# Fitting a minibinder to an Immunity protein 30 domain

How do you grip a surface where oily patches sit right beside charges? Covering hydrocarbon is rewarding, but any polar group buried along with it gives up its water and needs a new partner. That is our problem on a largely helical face of an Immunity protein 30 domain-containing protein from Pseudomonadota.

Here is the target: MKQGCLEDLLRVRQLGSPDDVAVFDGVLESLGSEVLSKGDLVDLLSVFIDRTRNEEVMYGLLHLIEASDINLVVSALMQAAPTMKIVASEWLDTFIYRLLNGDHSRGALIDHLTQSEGAPGGVEIVSRLAAMKDDASEKIRERVSFVLLKLS

And here is our starting minibinder, 69 residues long: SEVERRLEEMRRLFREYEEVVPASGPLSPRGMAILRRLHELAEALEPADPFAPAFRRHYERMLRRFGRQ

The predicted pose of the binder on its target:
């Protein structure tokens, strides 16, 4: 990841002014042509905070991360989850919901959770999946139950 | 006003889009329709909303990601 990108994103992540948004968006554009490592994805996941002012722009960062190989994305999310639960818990749930929405990504989630049973990030994601069994969406409840069954 | 109506439509459609889009794999025809409408709304807002250029660039990046099927 290009030097200074993480620092710039962290500085402007409240997205409260057009100037801050322009900096954030410019960094996303710059990073869009890079091949990102797992460490880069973990660093980028640390930028999320709940209740940013221009959530649409923050979704740009989410999409930049999701453009990487799905196994790398899931691996990074599991590493970042213990920290994200504190400052970006709604974003952590958003990533999980989006992984559940596709057959391939749901399978990648199962594989990584199975391999990391007991690790803090895996424990956190399983705990959040258990809470999602009460989700309003029947499709989400069914997908979550399927994932949890595969882990037991 | 027209600007306010377009902003409200954009935010509503944005929520719908992000709730259904998968982390990986192809976007549904409904998802593509929403994404194209979001892009149109951002372009229409650009003269009046200082945040609209960033919204337009965001939707253009998504269109590039999903539009090459």
């Amino acid at each position: 990841m290009k030097q200074g990108c993480l620092e710039d994103l962290l500085r402007v992540r409240q997205l409260g002014s057009p100037d801050d948004v322009a900096v954030f968006d410019g960094v996303l554009e710059s990073l869009g042509s890079e091949v990102l490592s797992k460490g880069d994805l973990v660093d980028l996941l640390s930028v999320f905070i709940d209740r940013t002012r221009n959530e649409e722009v923050m979704y740009g960062l989410l999409h930049l991360i999701e453009a990487s190989d799905i196994n790398l994305v899931v691996s990074a999310l599991m590493q970042a989850a213990p920290t994200m639960k504190i400052v970006a818990s709604e974003w952590l749930d958003t990533f999980i919901y989006r992984l559940l929405n596709g057959d391939h990504s749901r399978g990648a989630l199962i594989d990584h959770l199975t391999q990391s049973e007991g690790a803090p990030g895996g424990v956190e994601i399983v705990s959040r999946l258990a809470a999602m069994k009460d989700d309003a969406s029947e499709k989400i409840r069914e997908r979550v139950s399927f994932v949890l069954l595969k882990l037991s | 006003s027209e600007v306010e109506r377009r902003l409200e439509e954009m935010r509503r459609l944005f929520r719908e889009y992000e709730e259904v889009v998968p982390a990986s794999g192809p976007l549904s025809p409904r998802g593509m329709a929403i994404l194209r409408r979001l892009h149109e709304l951002a372009e229409a807002l650009e003269p009046a909303d200082p945040f609209a250029p960033a919204f337009r660039r965001h939707y253009e990046r998504m269109l590039r990601r999903f539009g090459r099927q």

Every structure and effect we discuss is computed, and none is measured.

At the outset, the binder's third helix runs from a nonpolar patch at target Pro18 and Val21 toward the acids Asp25, Glu29 and Glu66. Its first helix and the following loop reach target Tyr59, His63 and Arg98. In each round, a script makes one or more swaps in the current lead, our best design so far.

## Round 1: p.His58Gln

We begin in the third helix, where binder His58 rests against target Tyr59 and His63. According to the prediction, p.His58Gln makes the binder far better at holding the target, and it becomes the current lead.

Glutamine lies against target Gly60 and hydrogen-bonds to the backbone of Glu56 and Gly60. Glycine leaves the backbone accessible, and a slim, flexible amide probably suits that opening. Farther off, the binder's loop gains contacts: Pro22 with target Asn101, Ala23 with Glu66, and Ser24 with Ile70.

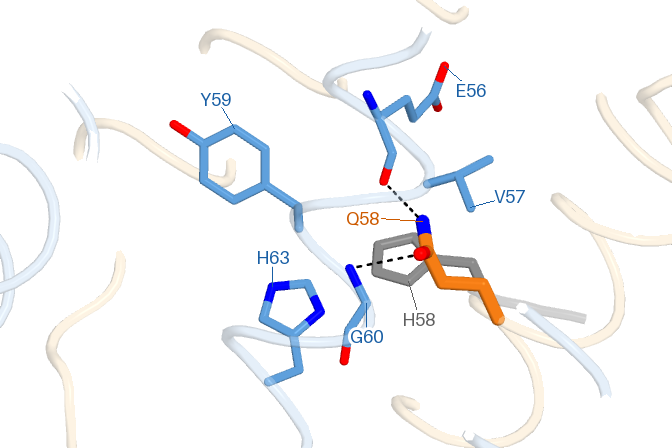
Here is p.His58Gln, with the old side chain gray, the new one orange, and target Glu56, Val57, Tyr59, Gly60 and His63 blue. Only one of the repeated predictions is pictured each time, with dashes for its possible hydrogen bonds; only those that persist from model to model count as bonds in the text.

## Round 2: p.Phe55Leu

Binder Phe55, on the same helix, covers target Glu56 and Val57. As for p.Phe55Leu, the modelled binder ends up binding about as well as before, so we keep the lead.

Leucine covers the same residues, suggesting that an aromatic ring is optional. Elsewhere, binder Tyr17 takes over from Glu18 at target His63, and Glu18 loses its salt bridge to Arg98 while gaining a backbone hydrogen bond with Asn101.

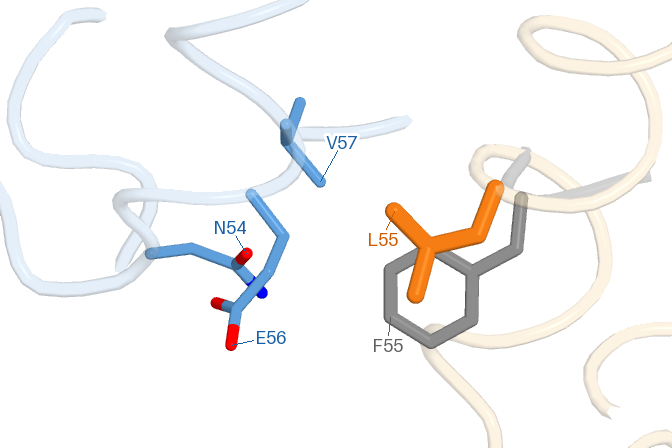
We see p.Phe55Leu beside target Asn54, Glu56 and Val57.

## Round 3: p.Pro22Ala

Now to the loop, where binder Pro22 leans on target Asn101. The predicted effect of p.Pro22Ala on binding is strongly detrimental, and we leave it behind.

Alanine only grazes target Asn101 and Ile140. Binder Val21 gains a backbone hydrogen bond with Asn101, but Glu19 loses its own, as does Glu18 with Arg98. Proline restricts the backbone, so it may be holding this whole stretch in position.

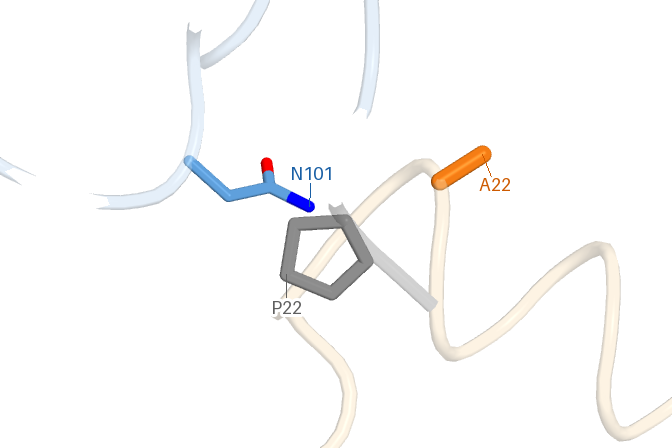
This is p.Pro22Ala near target Asn101, with the old binder laid onto the new pose.

## Round 4: p.Glu18Lys/p.Arg65Glu

Here we reverse two charges. Binder Glu18, in the first helix, touches target Tyr59, hydrogen-bonds to His63, and holds Arg98 by a salt bridge and a backbone hydrogen bond. Binder Arg65, in the third, bonds to the backbone of target Glu66 and rests on Ala67. Our computed annotation reads: the pair makes the binder bind worse. The lead stands.

Lys18 stays on target Tyr59 but pairs with Glu55, Glu65 hardly reaches Ala67, and the loop loses contacts with Asn101, Glu66 and Arg98. Each new charge matches that of a former partner, so either swap could be responsible.

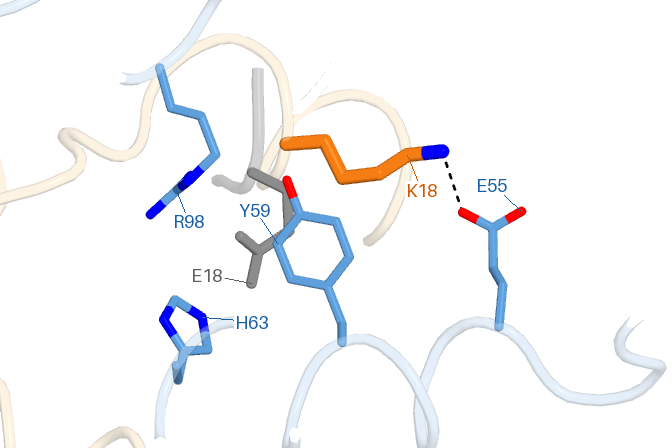
The p.Glu18Lys swap appears with target Glu55, Tyr59, His63 and Arg98.

## Round 5: p.Tyr59Arg

The binder has its own Tyr59, in the third helix, which hydrogen-bonds to target Glu56. Should the binder carry p.Tyr59Arg, its affinity is predicted to fall sharply, so we pass on it.

Arginine beside an acid sounds attractive, yet this variant cannot be placed on the target reliably. The ring may support the binder's own packing, but we have no trustworthy contacts to explain the loss.

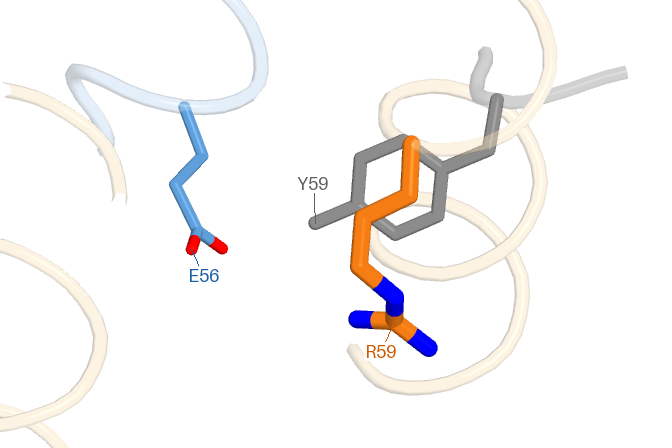
We look at binder p.Tyr59Arg alongside target Glu56.

## Round 6: p.Met62Leu

One helical turn along, binder Met62 lies on target His63. The prediction has p.Met62Leu making the binder better at holding the target, and we carry it forward.

Leucine keeps that contact, and binder Gln58 now hydrogen-bonds to His63 too. Plausibly, the shorter, branched side chain steadies the histidine where glutamine can reach it.

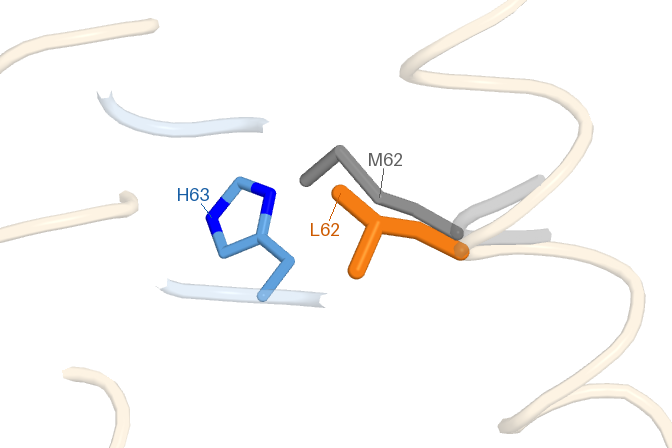
This view shows p.Met62Leu at target His63.

## Round 7: p.Glu43Arg

Binder Glu43 sits in the second helix, with no lasting contact to the target. With p.Glu43Arg, the binder is expected to end up binding much as before, and the lead is unchanged.

Arginine finds no regular partner either, which likely explains why the reversed charge matters so little.

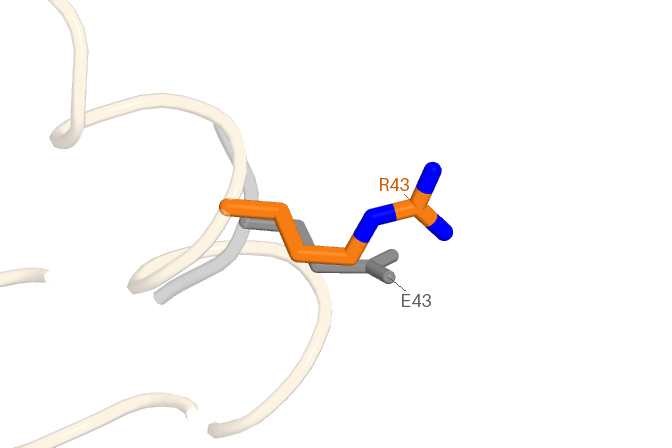
Here is p.Glu43Arg, with no target residue close enough to draw.

## Round 8: p.Phe51Tyr

At the start of the third helix, binder Phe51 covers target Ser17, Pro18 and Val21. The computed effect of p.Phe51Tyr is neutral, so phenylalanine stays in this round.

Tyrosine covers the same patch. The ring seems to do the work, with the hydroxyl simply tolerated.

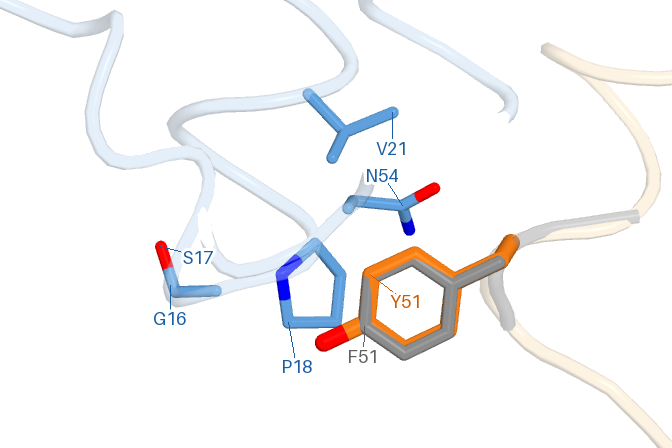
We see p.Phe51Tyr among target Gly16, Ser17, Pro18, Val21 and Asn54.

## Round 9: p.Arg61His

Binder Arg61 reaches from the third helix to form salt bridges with target Asp25 and Glu29. The annotation for p.Arg61His is that predicted binding gets far worse, and we discard it.

Histidine merely brushes target Ala67. Those salt bridges vanish, along with the one from binder Arg64 to Glu29. Shorter and mostly uncharged at neutral pH, histidine probably cannot serve this acidic patch.

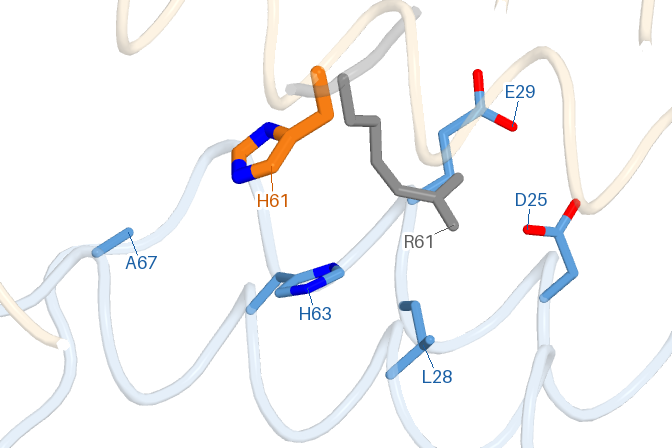
The p.Arg61His swap is drawn with target Asp25, Leu28, Glu29, His63 and Ala67.

## Round 10: p.Pro22Ile/p.Ala54Gly

Binder Pro22, remember, touches target Asn101, while binder Ala54 in the third helix touches Asp25. Should the binder carry both swaps, we expect its affinity to drop steeply. Neither is kept.

No dependable arrangement of the complex emerges. Losing proline may loosen the loop, as we suspected with alanine, and glycine tends to destabilize helices, but we cannot divide the blame.

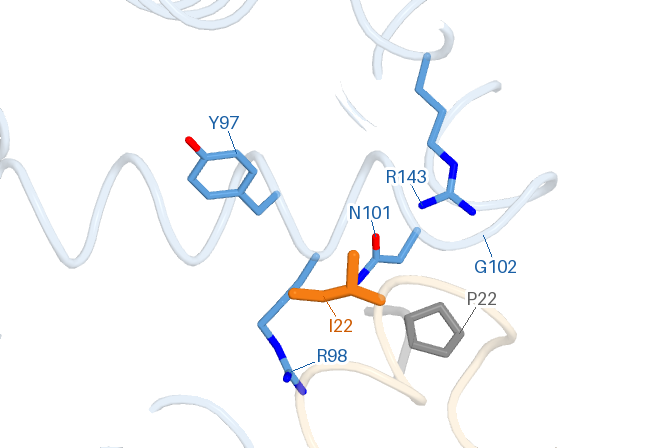
Here is p.Pro22Ile, with the variant laid onto the earlier design's pose, near target Tyr97, Arg98, Asn101, Gly102 and Arg143.

## Round 11: p.Glu18Asp/p.Leu62Asp

These swaps replace binder Glu18, which spans target Tyr59, His63 and Arg98, and binder Leu62, which rests on His63. According to the prediction, they make the binder far worse at holding the target, so the lead remains.

Asp18 keeps Arg98 and hydrogen-bonds to target Tyr59, but lets go of His63. Asp62 hydrogen-bonds to that histidine, while the loop again loses contacts. The shorter reach at 18 could be the cost, or a partly buried charge at 62, or both.

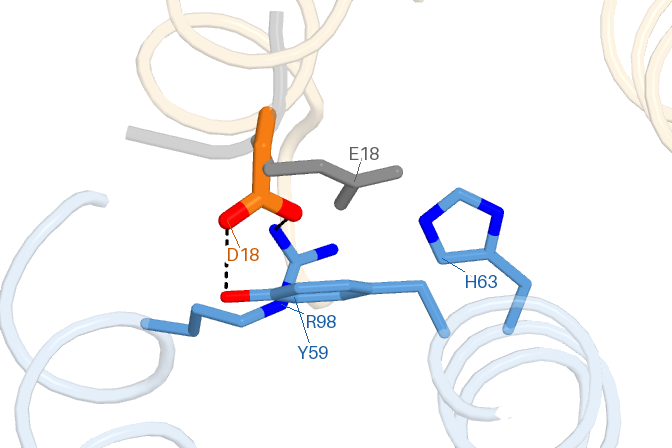
We see p.Glu18Asp with target Tyr59, His63 and Arg98.

## Round 12: p.Gln58Tyr

Binder Gln58 now sits on target Gly60, hydrogen-bonding to His63 and the backbone of Glu56. As for p.Gln58Tyr, the modelled binder ends up binding far worse, and we keep glutamine.

Locally, tyrosine looks fine: it bonds to the backbone of target Glu56 and Gly60 and packs against both, plus His63. But binder Glu19 and Pro22 lose target Asn101, and Ala23 loses Glu66. Like the original histidine, this ring may keep the binder from seating its loop fully.

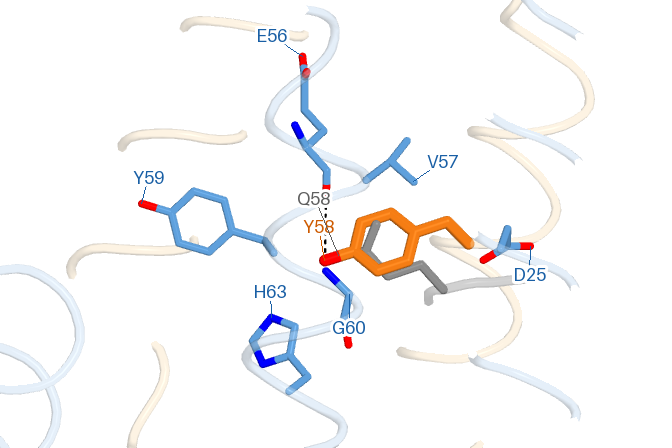
The p.Gln58Tyr swap is shown among target Asp25, Glu56, Val57, Tyr59, Gly60 and His63.

## Round 13: p.Glu18Trp

Next, binder Glu18 changes alone, with its links to target Tyr59, His63 and Arg98 in play. The predicted effect of p.Glu18Trp is strongly detrimental, and it is dropped.

Tryptophan spreads over target Tyr59, Leu62, Thr94 and Arg98, but gives up the salt bridge and the hydrogen bond to His63. Binder Gln58 loses its bond to His63 too, and Pro22 leaves Asn101. Taken with lysine and aspartate, this suggests that glutamate's charge and length matter together.

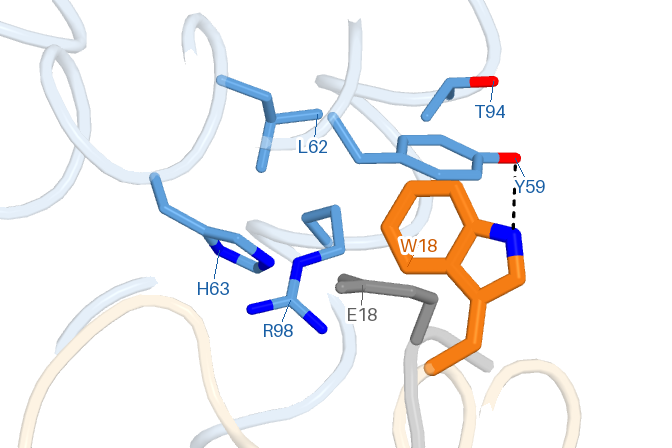
Here is p.Glu18Trp against target Tyr59, Leu62, His63, Thr94 and Arg98.

## Round 14: p.Met10His/p.Phe51Tyr

Binder Met10, in the first helix, scarcely touches target Glu56, and binder Phe51 covers Ser17, Pro18 and Val21. The computed annotation: this pair makes the binder bind better. Both enter the current lead.

His10 is just as marginal, and Tyr51 covers the same patch. Since tyrosine alone was neutral, the gain points to histidine or to the combination. The contacts do not tell us why.

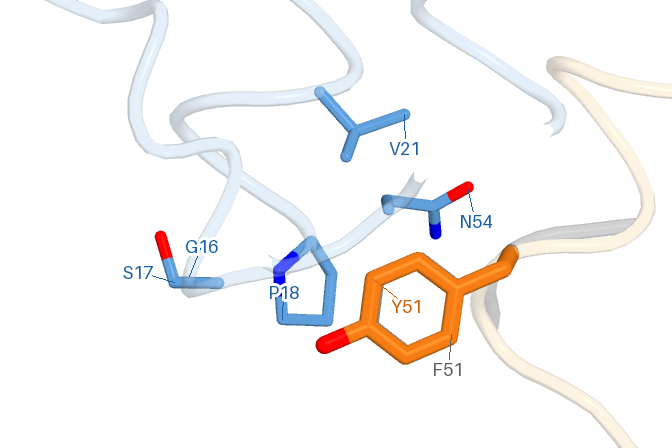
We see p.Phe51Tyr with target Gly16, Ser17, Pro18, Val21 and Asn54.

## Round 15: p.Val21Ile/p.Arg57Gly

Binder Val21, in the loop, grazes target Arg98 and Asn101, while binder Arg57 in the third helix forms a salt bridge with Asp25. Should the binder carry both swaps, its predicted affinity holds about steady, and the lead stays.

Ile21 remains peripheral, and Gly57 all but loses Asp25. Binder Arg61 gains a contact with target Leu28, and Arg65 loses a bond to the backbone of His63. Perhaps Arg61 serves Asp25 well enough, though the swaps could offset each other.

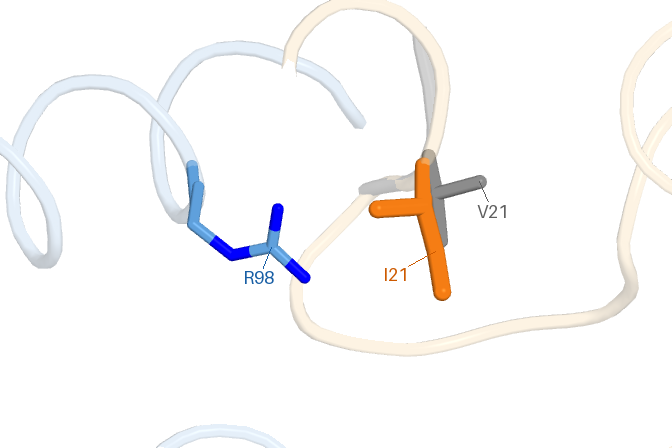
The p.Val21Ile swap appears beside target Arg98.

## Round 16: p.Arg15Ile

Binder Arg15, in the first helix, paired with target Glu55 at the start but has no persistent contact in the current lead. By the prediction, p.Arg15Ile leaves the binder no better or worse at holding the target, and we do not adopt it.

Isoleucine makes no stable contact either, so this position apparently contributes little.

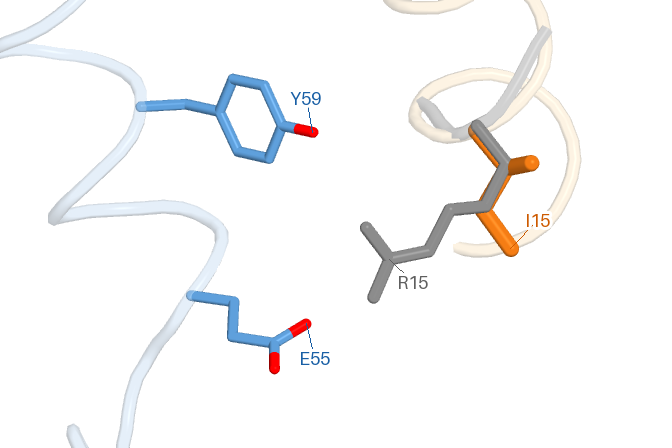
This is p.Arg15Ile near target Glu55 and Tyr59.

## What this target wants

Our best design carries p.Met10His/p.Phe51Tyr/p.His58Gln/p.Met62Leu. Its interface is modelled with confidence, and it is predicted to bind far better than the starting design.

Its sequence is: SEVERRLEEHRRLFREYEEVVPASGPLSPRGMAILRRLHELAEALEPADPYAPAFRRQYERLLRRFGRQ

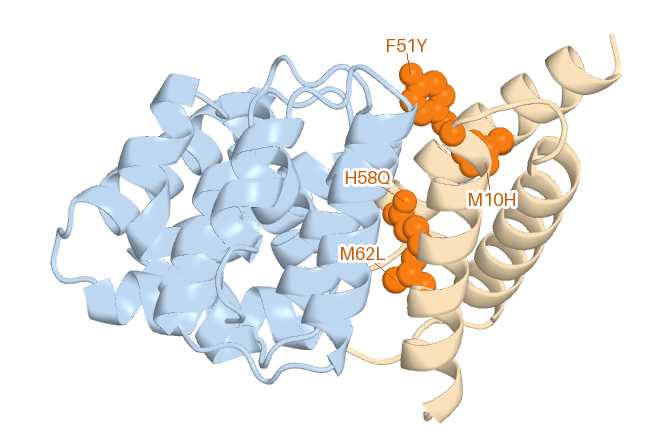
The whole final complex shows the target in pale blue, the binder in pale orange, and side chains that differ from the start as orange spheres.

So what do the predictions favor? At the center, they favor a slim amide at binder position 58, reaching the target backbone around Gly60, with leucine at 62 against target His63. On one flank, they favor glutamate at 18 to span target His63 and Arg98, and proline at 22 beside Asn101. On the other, they favor a long, positive side chain at 61 for target Asp25 and Glu29.

They also favor keeping the binder's Tyr59 and pairing His10 with Tyr51, for reasons that remain unclear. The nonpolar contacts are more forgiving, accepting phenylalanine or tyrosine at 51 and phenylalanine or leucine at 55. Binder positions 15 and 43 tolerate the swaps tried.

The predictions argue against rings at 58, against losing the loop's proline, and against disturbing the charge pairs at 18 and 61. Above all, they favor side chains that let the helices and loop sit on the target together, since a swap that adds contacts locally can cost them elsewhere.